Biochemist: The target is a STAS domain-containing protein from Thiomicrospira: MSSQVTLPENLTIHHINDHFAELKQSILSENENLVFDAGQIDSIDTSGLQMLLALVENLKSREVSFNWQNVNSTLKDNALNIGLVSQLQLQ

The starting nanobody, numbered sequentially, is: QVQLQESGGGLVQAGDSLRLSCAASGRAILGFNVGWFRQAPGKEREFVAASFLFIDYGDSVKGRFTISRNNAKNTVYLQMNSLKPEDTAVYYCVATTFLGLITDTKPDNYDYWGQGTQVTVSS

Structural biologist: All structures and binding outcomes here are computed, not measured.

Biochemist: What is your verdict on G100L+N109S, in CDR3? Gly100 grazes the target's Phe20 and Lys24; Asn109 has no steady contact.

Structural biologist: Unfavourable; predicted binding drops, so we keep the starting design. No reliable pose emerges to show why.

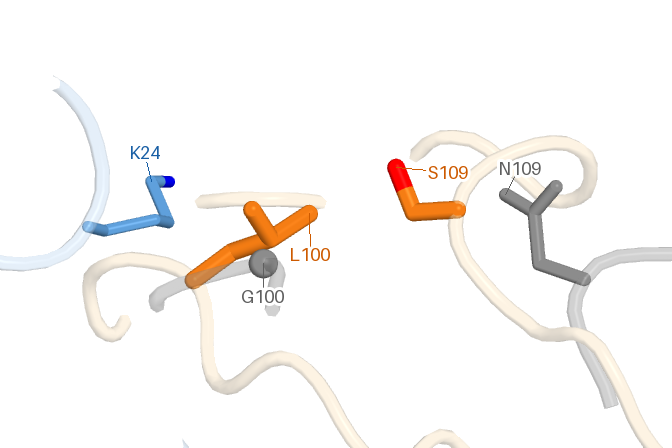
G100L+N109S near the target's Lys24, with old side chains gray, new ones orange and target residues blue. Dashes in these pictures mark polar contacts in a single prediction; only those that persist from model to model count as bonds in the text.

Biochemist: Is N33L+T97D+F98P better or worse? Thr97 rests against the target's Glu57, while Asn33 and Phe98 make no lasting contact.

Structural biologist: Far better in the prediction, making it the best design so far. Asp97 hydrogen-bonds to the target's Asn58, Pro98 meets its Phe20, and Leu33 stays clear. Some contacts are lost elsewhere, but the binder's Leu53 gains the target's Asn17 and Ser47. Proline may stiffen CDR3 usefully, though the credit cannot be divided.

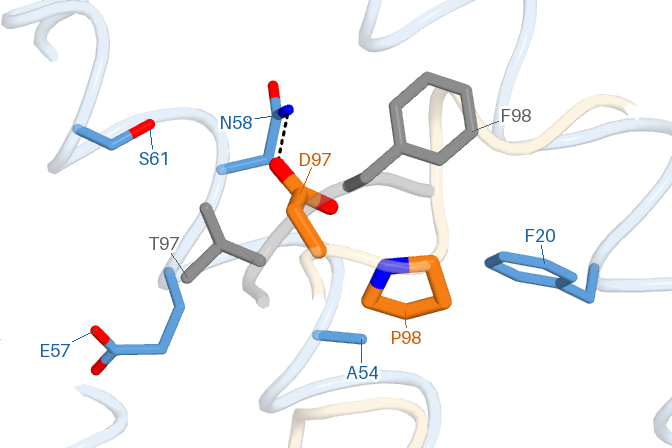
T97D+F98P near the target's Phe20, Glu57 and Asn58.

Biochemist: How does L30F+F52S+L99V compare? Leu30, in CDR1, touches the target's Gln50, Leu53 and Leu84. Phe52, in CDR2, covers its Phe20, Gln50 and Ala54. Leu99 nestles among its Phe20, Lys24, Ile27, Leu28, Ala54, Leu55 and Asn58.

Structural biologist: It should bind far more weakly, and has no dependable pose. Serine and valine probably leave hydrophobic surface uncovered.

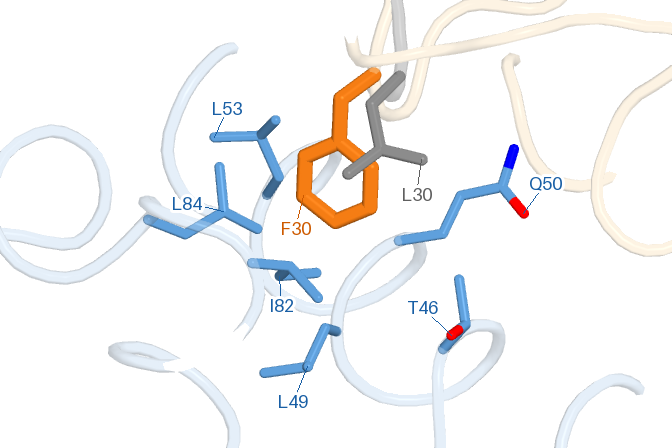
L30F, laid onto the earlier design's pose, near the target's Gln50, Leu53 and Leu84.

Biochemist: What impact has A28W+L30F+L53P? Besides Leu30, it replaces Ala28, which skims the target's Gln87, and CDR2's Leu53, which touches the target's Ile16, Asn17, Phe20, Ser47, Gln50 and Met51.

Structural biologist: Strongly negative, the model suggests. Trp28 reaches the target's Leu84 and Phe30 broadens its contacts, but Pro53 keeps only Phe20. Losing that CDR2 packing may outweigh both gains.

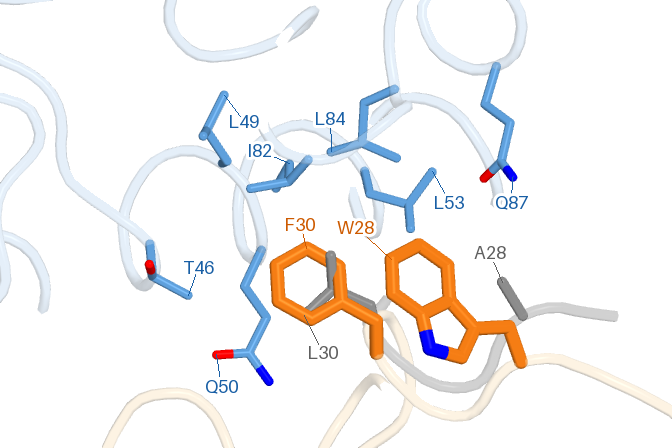
L30F+A28W near the target's Leu53, Ile82, Leu84 and Gln87.

Biochemist: Your verdict on L30T+F32Y+L101A? Leu30 also bonds to the target's Gln50 through its backbone; Phe32 has no steady partner, and Leu101 brushes the target's Lys24.

Structural biologist: Very unfavourable for predicted binding, with no convincing pose. Threonine may be too short and polar to replace Leu30.

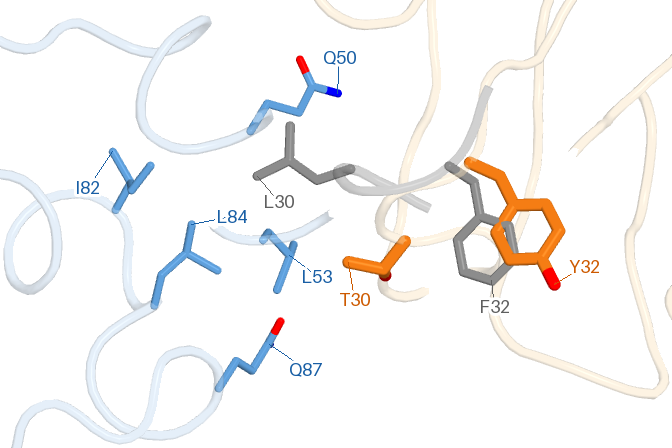
L30T+F32Y near the target's Gln50, Leu53 and Leu84.

Biochemist: Does R27N+P98F help or hurt? Arg27 forms a salt bridge with the target's Glu57, and Pro98 lies against its Phe20.

Structural biologist: It is predicted to hurt badly, and the pose becomes uncertain. Asparagine cannot supply the positive charge, and restoring Phe98 may loosen the loop.

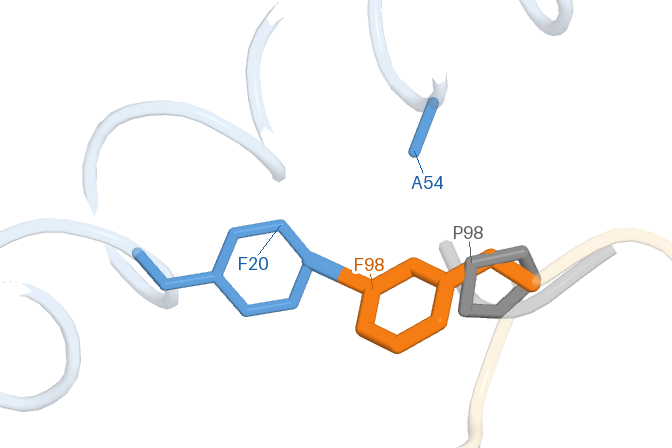
P98F near the target's Phe20 and Ala54.

Biochemist: How does L30F+L53N bind? These binder leucines sit against the target's Leu53/Leu84 and Ile16/Phe20/Met51 patches, respectively.

Structural biologist: Far more weakly than the best design so far, by prediction. There is no trustworthy pose, but polar asparagine plausibly suits that greasy patch poorly.

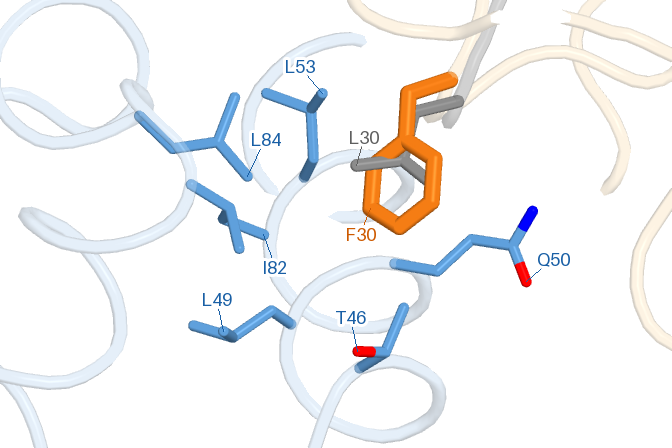
L30F near the target's Gln50, Leu53, Ile82 and Leu84.

Biochemist: What is the effect of K106R+N109S? Neither CDR3 residue steadily touches the target.

Structural biologist: Negligible, most likely, so we carry neither forward. The replacements also stay off the modelled interface.

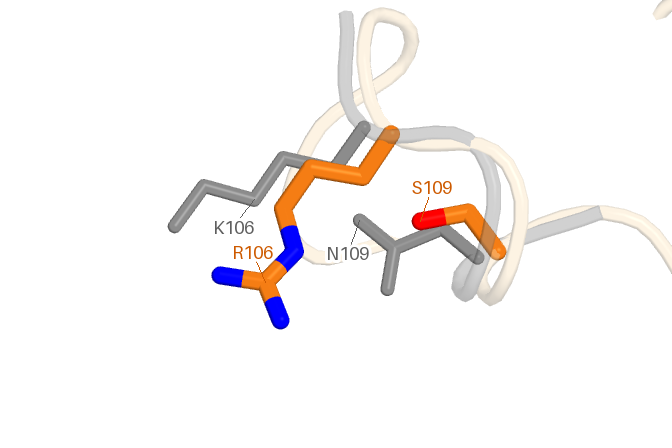
K106R+N109S, with no target residue close enough to draw.

Biochemist: And your verdict on L30I+L53A, at the two leucines gripping the target on either side of Gln50?

Structural biologist: Unfavourable; computed binding falls sharply. Ile30 keeps most of leucine's contacts, but Ala53 reaches only the target's Ile16 and Ser47, and Asp97 loses its hydrogen bond. Alanine looks too small to cover the target's Phe20 and Met51.

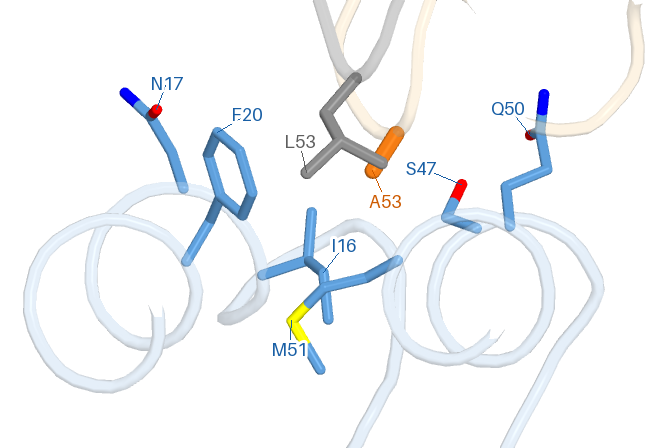
L53A near the target's Ile16, Phe20, Ser47 and Met51.

Biochemist: Better or worse with A28N+G100L? Ala28 just reaches the target's Gln87, and Gly100 has no stable contact.

Structural biologist: Better, as modelled, and we keep both. Asn28 hydrogen-bonds to Gln87 and leans on the target's Leu53, while Leu100 only brushes its Leu28 and Asn58. The amide pairing is the likelier reason, especially as G100L appeared in a weaker variant earlier.

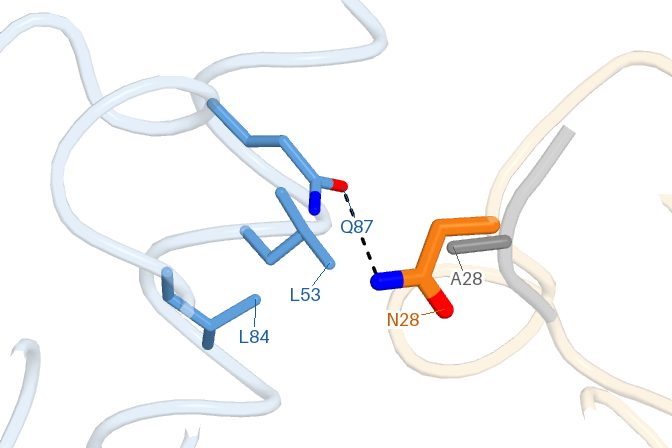
A28N near the target's Leu53, Leu84 and Gln87.

Biochemist: How does N28E+G31R+F32Y compare? Asn28 holds the target's Gln87 and Leu53. Gly31 lies lightly against its Gln50, Leu53 and Ala54, and Phe32 grazes Gln50.

Structural biologist: It is expected to bind more weakly. Glu28 keeps the hydrogen bond but loses the packing, Arg31 meets the target's Leu53 and Glu57, and Tyr32 still grazes Gln50. Pro98 leaves the target's Phe20, so perhaps arginine's bulk shifts the loops.

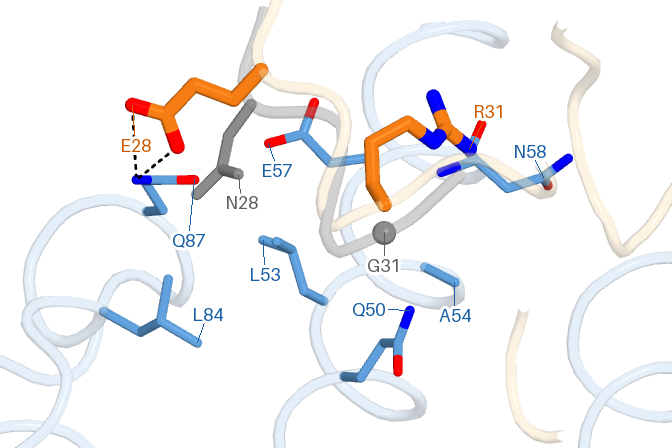
G31R+N28E near the target's Leu53, Glu57 and Gln87.

Biochemist: What impact has L30S+L99Y? Leu30 covers the target's Leu53 and Leu84, and Leu99 fills the pocket around its Ile27, Leu28 and Leu55.

Structural biologist: Very negative, in all likelihood, with no credible predicted pose. Serine gives up hydrophobic contact, and tyrosine may overfill the pocket.

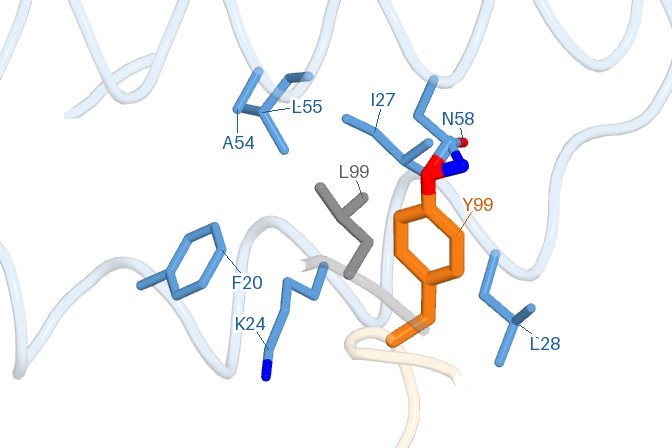
L99Y near the target's Phe20, Ile27, Leu28 and Leu55.

Biochemist: Your verdict on F32Y+L99T, changing the light contact with the target's Gln50 and that same pocket leucine?

Structural biologist: Unfavourable; predicted binding plunges and no pose is secure. Threonine, like valine, is short and branched near the backbone, so it may underfill the pocket.

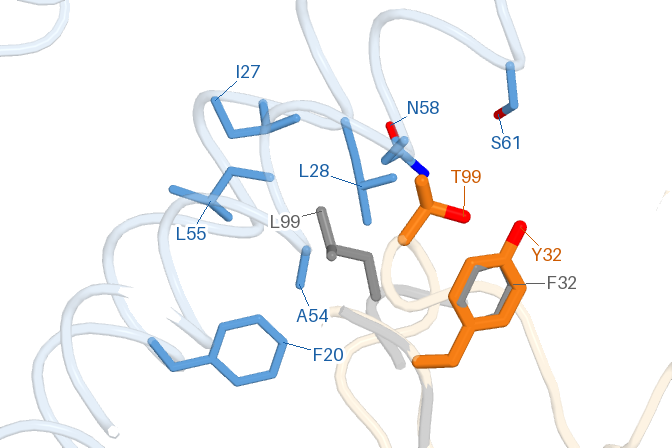
L99T+F32Y, laid onto the earlier design's pose, near the target's Phe20, Ile27, Leu28 and Asn58.

Biochemist: Is F32L+F54S better or worse? These rings only skim the target's Gln50 and Asn17, respectively.

Structural biologist: Better, the prediction says, and it becomes the best design so far. Leu32 has no steady contact, Ser54 still skims Asn17, and the binder's Phe52 gains a backbone hydrogen bond to Gln50. Shedding underused bulk may let CDR2 settle.

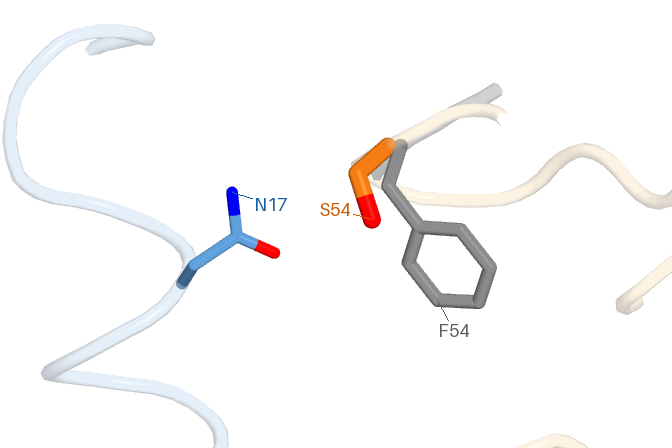
F54S near the target's Asn17.

Biochemist: How does G31L+L100W bind? Gly31 lies close to the target's Gln50, Leu53 and Ala54; Leu100 brushes its Leu28 and Asn58.

Structural biologist: Far more weakly, as computed. Leu31 presses on the target's Leu53 and Glu57, and Trp100 on its Leu28. Despite new hydrogen bonds elsewhere, Arg27 loses its salt bridge and Asn28 its hydrogen bond, suggesting that bulk displaces CDR1.

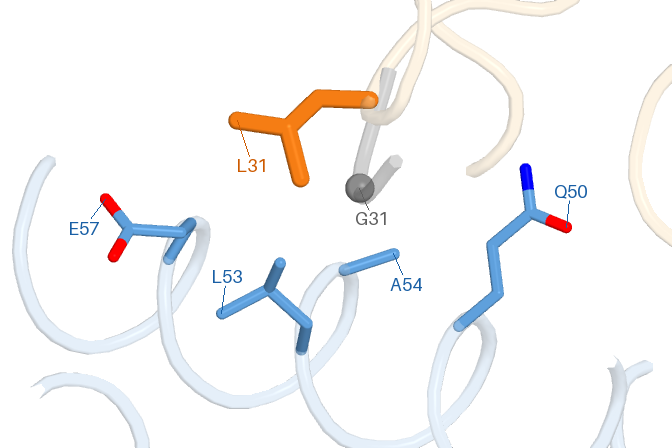
G31L near the target's Gln50, Leu53, Ala54 and Glu57.

Biochemist: What is the impact of G31R+L53F? That is the same glycine, plus the leucine against the target's Ile16, Phe20 and Met51.

Structural biologist: Most likely strongly negative for predicted binding. Phe53 retains leucine's partners and Arg31 contacts the target's Leu53, Ala54 and Glu57. However, Asn28 slips off the target's Leu53, and Phe52 off its Ala54. Either larger side chain could be crowding the interface.

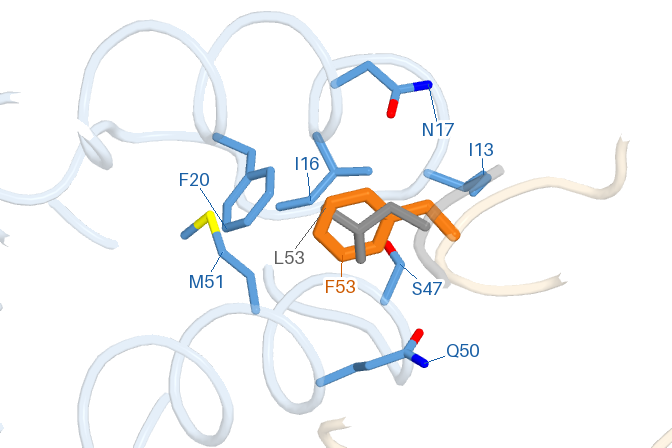
L53F near the target's Ile16, Phe20, Gln50 and Met51.

Biochemist: Which design is best overall?

Structural biologist: The one carrying A28N+F32L+N33L+F54S+T97D+F98P+G100L, with a confidently modelled interface and far better predicted binding than the start: QVQLQESGGGLVQAGDSLRLSCAASGRNILGLLVGWFRQAPGKEREFVAASFLSIDYGDSVKGRFTISRNNAKNTVYLQMNSLKPEDTAVYYCVATDPLLLITDTKPDNYDYWGQGTQVTVSS

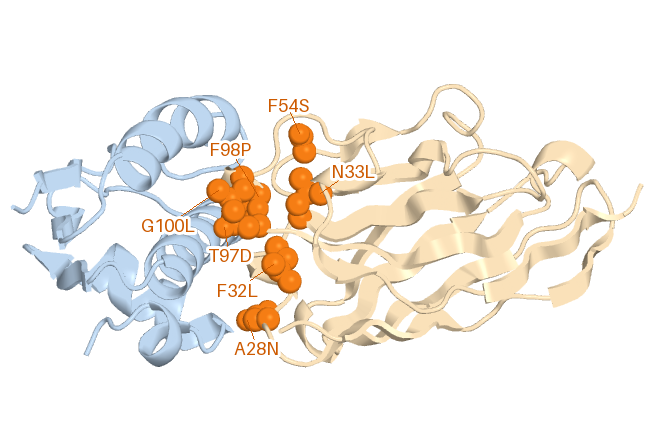
The final complex, with the target pale blue, the binder pale orange and changed side chains as orange spheres.

Biochemist: What does this target want from a binder?

Structural biologist: The predictions favour hydrophobic anchors of the right size on its helices: Leu99 in the pocket lined by Phe20, Ile27, Leu28 and Leu55; Leu30 against the target's Leu53 and Leu84; and the binder's Phe52 and Leu53 around Phe20 and Gln50. Around these, they favour Arg27, Asn28 and Asp97 as polar partners for the target's Glu57, Gln87 and Asn58.

They argue against shrinking, enlarging or adding polarity to the leucine anchors, and against bulk at binder position 31, while the rings at 32 and 54 look dispensable. Every variant combines changes, so these preferences remain inferences.